The target is a bacterial methylated-DNA--protein-cysteine methyltransferase.

Target sequence: MTDKTASELKEYFSGRRKSFDIPLAPQGTQFQRNVWDALCQIPYGETRTYKEIAKAIGKPNASRAVGMANNKNSILLLIPCHRVIGSNGSLVGYAGGIDIKEKLLQLEQNNKFTEE

Starting minibinder: SEEEIFFFSPVDQELFNLIIQVLLYYQFGFPPEDFIKKLKKKFEELKDNVSPEMKEVVKELLDYFEKNR

Predicted starting complex, target first:
């Protein structure tokens, strides 16, 4: 498992891997887990707004609460919370810092058409 | 192969975030030495509380960066 995790991380950052097959059990409230599951459905190189995630989980008026759940993500990158942005394109909130979020999105844009 | 679930303690999360920063800056061509120093320092401070799985990930990545400096 540890060799697999380190290998998948190296592959992701080199642009050769677009999804992780590492099984996760993030702990949180049912609402938080619903948000995190919806985040995992965002394809590599794409983004969604907080409002779109709120709609996807059946709570269309909960976009601020989605943002809070996104910031409580305990497993960065593997749950792709960096792929959620404000409706105006702003990079509001990321548990690892806005600079990291910006760079992860840039990495994915740079490599979204690269073969795995 | 065996399917394993990766449980991240708060200590593991802190180290994982540093790993992400190291790998990210390395990929963008920025010198990662400051982040590698932070990772080593934090790992030494926390190693008695770090999961065995995260210890192996940290050690493998540190060895990787030593060989590819």
């Amino acid at each position: 498992m540890t060799d697999k995790t380190a290998s998948e991380l190296k592959e992701y950052f080199s642009g050769r891997r677009k999804s992780f097959d590492i099984p996760l059990a993030p702990q949180g409230t049912q609402f938080q887990r619903n948000v995190w599951d919806a985040l995992c459905q965002i394809p590599y190189g794409e983004t969604r707004t907080y409002k779109e995630i709120a709609k996807a989980i059946g709570k269309p008026n909960a976009s601020r609460a989605v943002g809070m759940a996104n910031n409580k993500n305990s497993i960065l990158l593997l749950i792709p919370c960096h792929r959620v942005i404000g409706s105006n394109g702003s990079l509001v909130g990321y548990a690892g810092g806005i600079d990291i979020k910006e760079k992860l999105l840039q990495l994915e844009q740079n490599n979204k058409f690269t073969e795995e | 192969s065996e399917e394993e679930i990766f449980f991240f303690s708060p200590v593991d999360q802190e180290l994982f975030n540093l790993i992400i920063q190291v790998l990210l800056y390395y990929q963008f061509g920025f010198p990662p030495e400051d982040f590698i120093k932070k990772l080593k320092k934090k790992f030494e401070e926390l190693k008695d509380n770090v999961s065995p799985e995260m210890k192996e990930v940290v050690k493998e990545l540190l060895d990787y960066f030593e060989k590819n400096r």

All structures and effects of swaps described here are computed, not measured.

## Candidate 1: I5Y

Binder loop residue I5 rests against target P23, L24 and A25. Which is predicted to bind more strongly, I5Y or the starting design, the first template?

Neither; they look equivalent, so the template stays. Tyrosine meets the same residues, suggesting that extra bulk adds little here.

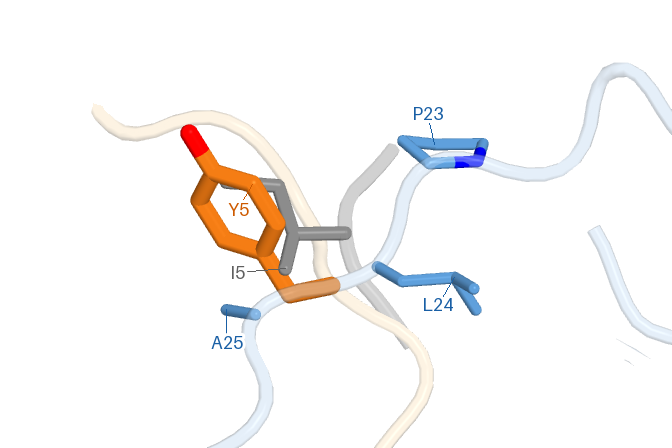
I5Y beside target P23, L24 and A25, with the old side chain gray, the new one orange and target residues blue. Only one of the repeated predictions is pictured each time, with dashes for its possible hydrogen bonds; the text counts only contacts that most of the models share.

## Candidate 2: E3N, Q21K, L23M

Binder loop residue E3 has no steady contact; in helix 1, Q21 touches target I100 and L23 touches target F13. Is the E3N/Q21K/L23M variant expected to bind worse?

No, better, and it becomes the template. N3 grazes target P23, K21 keeps target I100, and M23 reaches target K10 as well as F13. Binder F30 also meets target K103. Methionine's flexible reach may help, but no swap is isolated.

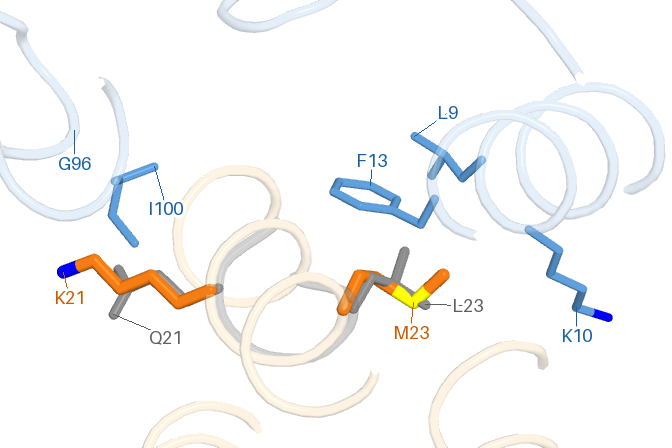
L23M and Q21K with target L9, K10, F13, G96 and I100.

## Candidate 3: Q13H

In binder helix 1, Q13 lies against target S74. Would Q13H help or hurt the modelled interaction?

Neither, really, and Q13 stays. Histidine hydrogen-bonds to the S74 backbone, while binder E53 loses target T2. The new bond may merely replace one with water.

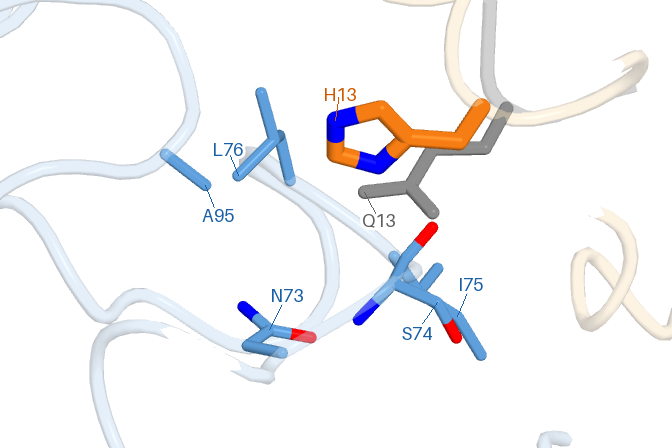
Q13H with target N73, S74, I75, L76 and A95.

## Candidate 4: L24V, Q27K

In binder helix 1, L24 sits among target F13, I100, K103 and L104, and Q27 also touches F13. Does L24V/Q27K gain or lose predicted affinity?

It gains, and both swaps join the template. Valine keeps leucine's partners, while K27 adds target L107 and a hydrogen bond to the F13 backbone. Binder N17 also bonds to the target's S74 backbone. Lysine's long stem and charged tip plausibly suit this spot, though either swap could be responsible.

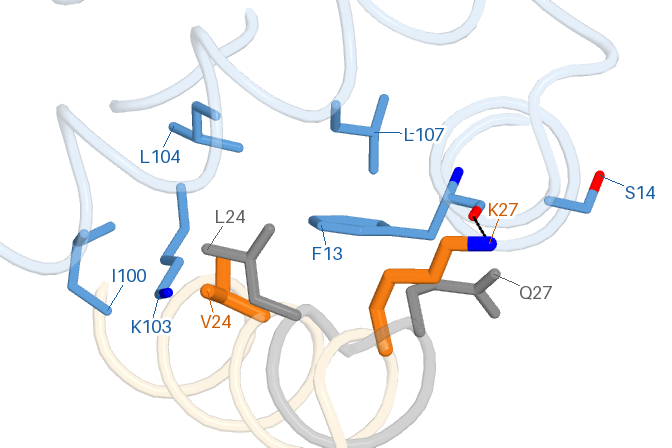
L24V and Q27K with target F13, I100, K103, L104 and L107.

## Candidate 5: I5P, I20V, M23L

Binder I5 now touches target L24 and A25. In helix 1, I20 meets target F13, L76 and L77, and M23 meets target L9, K10 and F13. True or false: I5P/I20V/M23L and the template have similar predicted affinity?

True, so the template stands. P5 adds target P23, V20 loses target F13, and L23 loses target K10. All remain nonpolar, which may preserve enough packing.

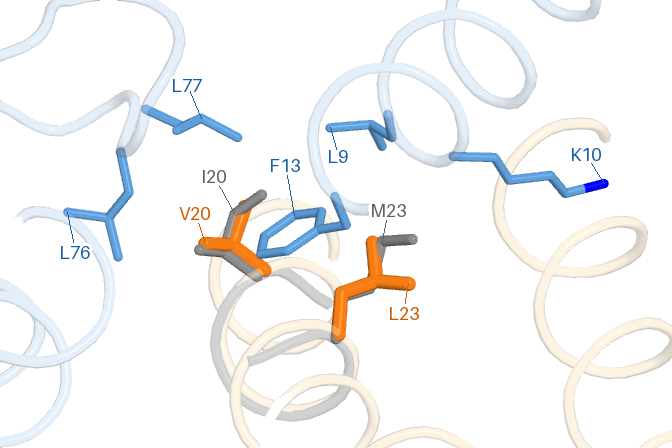
I20V and M23L with target L9, K10, F13, L76 and L77.

## Candidate 6: F7I

Binder loop residue F7 leans on target A25. Which ranks higher in predicted binding, F7I or the template?

Neither, and F7 is retained. Isoleucine makes no steady contact, suggesting that the ring contributes little.

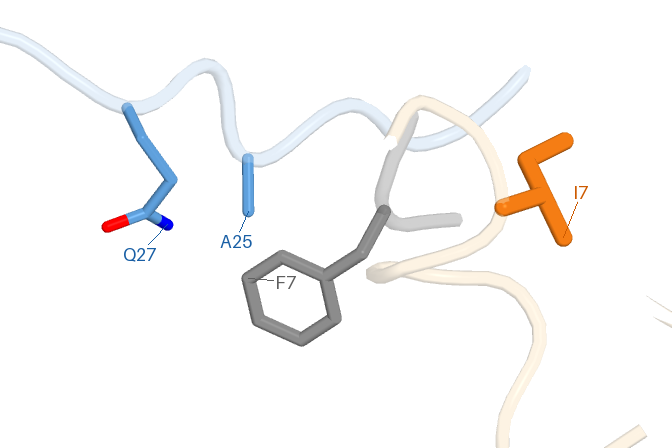
F7I with target A25 and Q27.

## Candidate 7: E4A, I5V

In the binder's opening loop, E4 brushes target P23 and I5 contacts target L24 and A25. Is E4A/I5V predicted to bind worse?

No, about equally; neither swap is kept. A4 picks up target L24, while V5 holds only target A25. The loop seems able to redistribute its contacts.

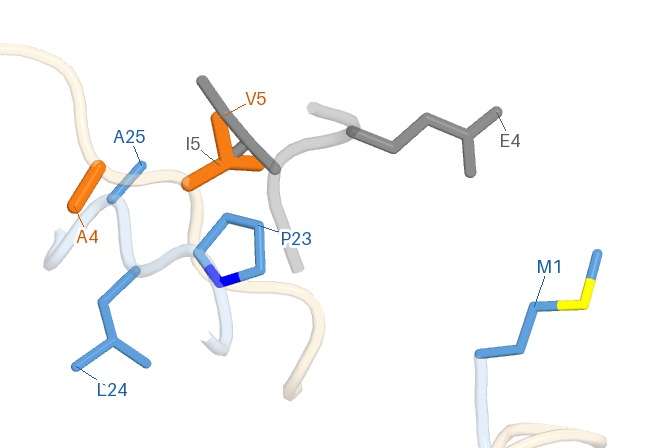
E4A and I5V with target M1, P23, L24 and A25.

## Candidate 8: E2K

Binder loop residue E2 has no lasting partner on the target. Would E2K help or hurt computed binding?

Neither, so the template is unchanged. Lysine only skims target M1, probably too peripheral a position for charge reversal to matter.

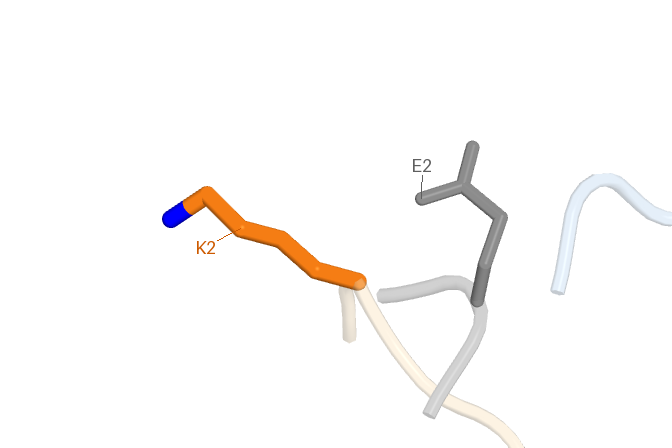
E2K, with the old binder laid onto the new pose and no target residue near enough to draw.

## Candidate 9: I20V

In binder helix 1, I20 nestles against target F13, L76 and L77. Does I20V alone gain or lose predicted affinity?

Neither, and I20 stays. Valine keeps target L76 and L77 but loses F13, and binder F6 loses its backbone hydrogen bond to target P23. A smaller hydrophobic side chain apparently suffices.

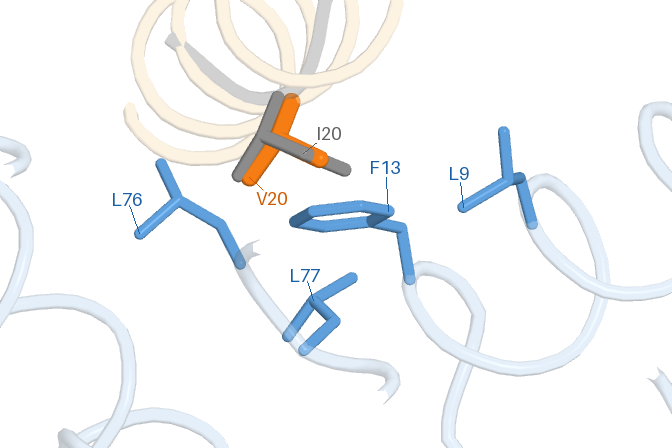
I20V with target L9, F13, L76 and L77.

## Candidate 10: F16L, K27Y, V57E

In binder helix 1, F16 contacts target L9, I75 and L78, and K27 engages target F13 and L107. In helix 3, V57 touches target T2 and T5. True or false: F16L/K27Y/V57E matches the template in predicted binding?

False; it is predicted to bind far worse and is dropped. L16 keeps only target I75, Y27 loses target L107, and E57 loses target T5. The pose shifts, and binder F6 loses its backbone bond to target P23. Shrinking a hydrophobic anchor or charging a packing position could each be costly, but the swaps cannot be separated.

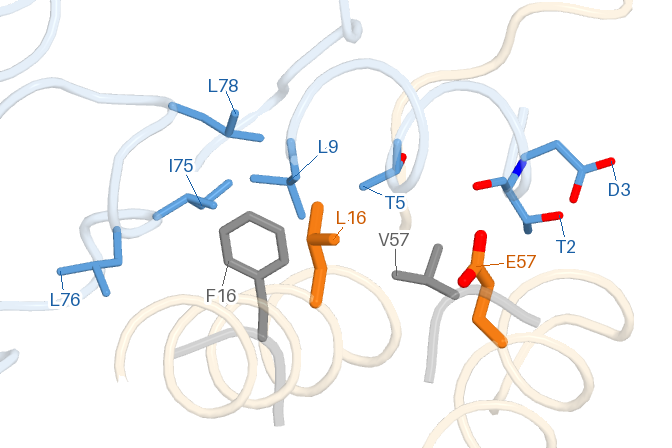
F16L and V57E with target T2, T5, L9, I75 and L78.

## Candidate 11: M23Q, E56P

Binder M23 in helix 1 spans target L9, K10 and F13; E56 in helix 3 touches target T2. Which is expected to bind more strongly, M23Q/E56P or the template?

The template, which is kept. Q23 retains only target F13, P56 grazes target M1, and binder K27 and F28 lose some packing. Glutamine may be too polar for this patch, or proline may disturb the helix.

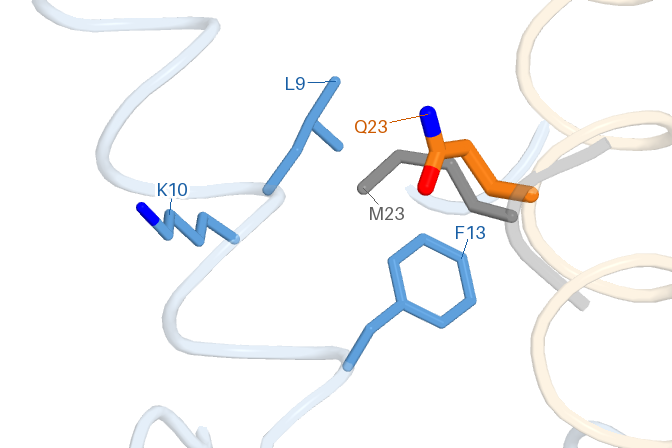
M23Q with target L9, K10 and F13.

## Candidate 12: E53R

In binder helix 3, E53 rests against target T2. Is E53R predicted to bind worse?

No, far better, and it becomes the template. Arginine forms a salt bridge with target D3, and binder E2, I5 and F6 pick up target K4, P23 and T5, respectively. Replacing a negative charge with a positive one near D3 is the likely benefit.

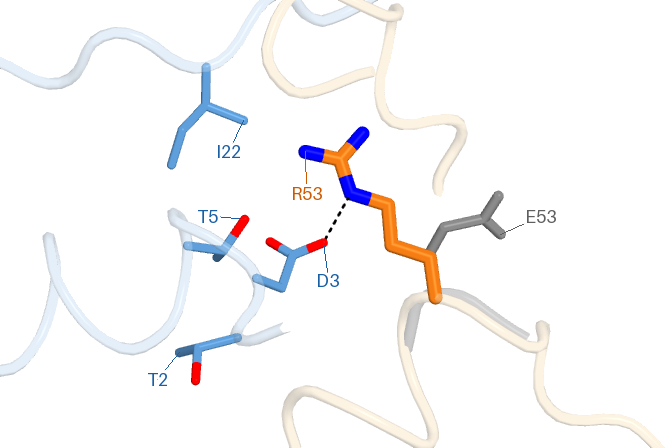
E53R with target T2, D3, T5 and I22.

## Candidate 13: F30E, E60D

Binder loop residue F30 touches target K103. In helix 3, E60 meets target T2 and A6 and forms a salt bridge with target K10. Would F30E/E60D help or hurt predicted binding?

Neither, really; the template stays. E30 has no steady contact, while D60 keeps the K10 bridge and bonds to the target's D3 backbone. Binder R53 loses its bridge, so either the new bond compensates or arginine's benefit goes beyond that pairing.

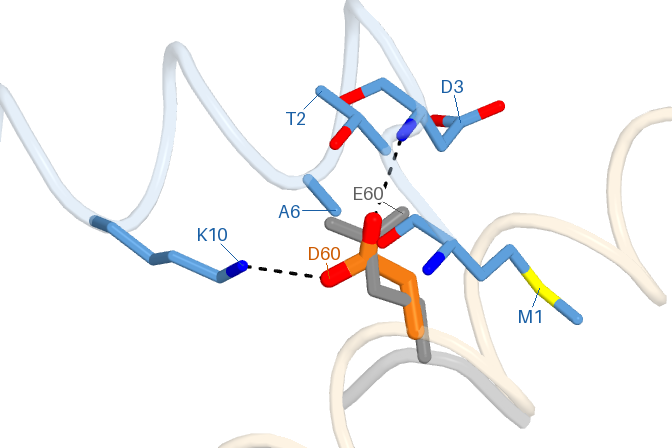
E60D with target T2, D3, A6 and K10.

## Candidate 14: I5V, V57Y, E60Q

Binder I5 lines target P23 to A25. In helix 3, V57 contacts target D3 and T5, and E60 engages target T2, A6 and K10. Does I5V/V57Y/E60Q gain or lose computed affinity?

It loses a great deal and is discarded. V5 only brushes the target, Y57 moves to target A6, and Q60 has no steady contact. Since I5V is tolerated in candidate 7, suspicion falls on helix 3, where tyrosine may be too bulky.

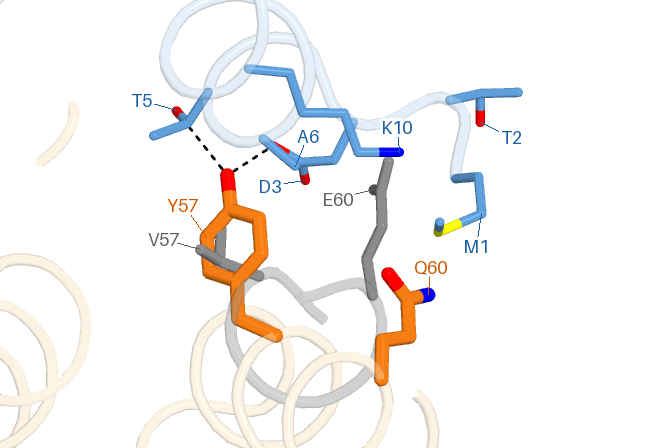
V57Y and E60Q with target T2, D3, T5, A6 and K10.

## Candidate 15: E2Q, I5P, E60D

In the binder's loop, E2 touches target K4 and I5 follows target P23 to A25; helix 3's E60 meets target T2, A6 and K10. True or false: E2Q/I5P/E60D and the template are predicted to bind about equally?

True, and nothing is carried forward. Q2 loses contact and P5 makes only light ones, while D60 keeps target A6 and the K10 bridge. These loop side chains again seem dispensable.

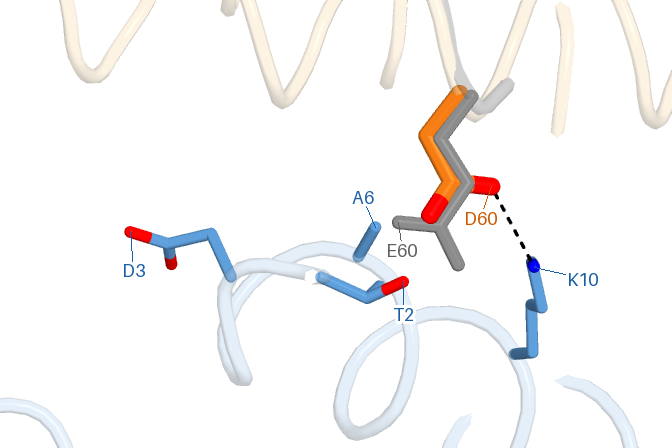
E60D with target T2, D3, A6 and K10.

## Candidate 16: N3M, K27R, E60M

Binder loop residue N3 skims target K4 and P23. On the helices, K27 engages target F13 and L107, and E60 meets target T2, A6 and K10. Which has stronger modelled binding, N3M/K27R/E60M or the template?

Neither, so the template holds. M3 grazes target P23, R27 reproduces lysine's contacts, and M60 keeps only target A6. The K10 bridge appears inessential, though a new bond from binder E56 to the target's D3 backbone may compensate.

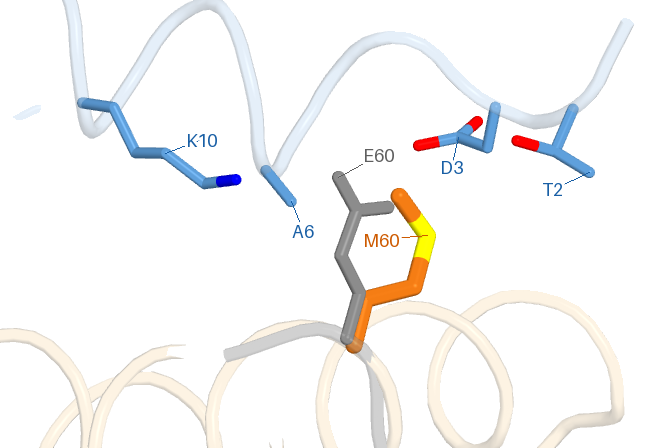
E60M with target T2, D3, A6 and K10.

## What the target favors

The best design carries E3N, Q21K, L23M, L24V, Q27K and E53R. It is predicted to bind far better than the start, with a confidently modelled interface.

Final sequence: SENEIFFFSPVDQELFNLIIKVMVYYKFGFPPEDFIKKLKKKFEELKDNVSPRMKEVVKELLDYFEKNR

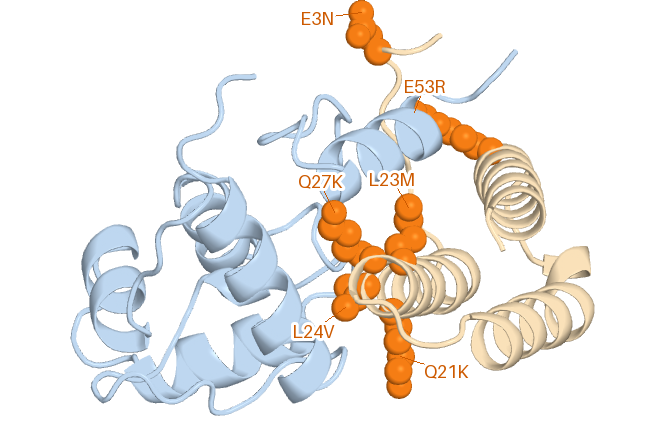
The final complex, with the target pale blue, the binder pale orange and side chains that differ from the start as orange spheres.

The predictions favor a hydrophobic face on binder helix 1, where F16, I20, M23, V24 and F28 cover target L9, F13, I75, L77, L78, I100, L104 and L107. Valine suffices at binder positions 20 and 24, while lysine or arginine at 27 reaches both target L107 and the F13 backbone. The clearest single preference is arginine over glutamate at binder position 53, near target D3.

Binder F6 pairs with the target's P23 backbone, but nearby positions 2 to 5 and 7 tolerate swaps, and position 60 accepts aspartate or methionine. The predictions favor keeping position 57 small and nonpolar, and avoiding a smaller residue at 16, a polar one at 23 or proline at 56, though each of these cautions comes from combined swaps.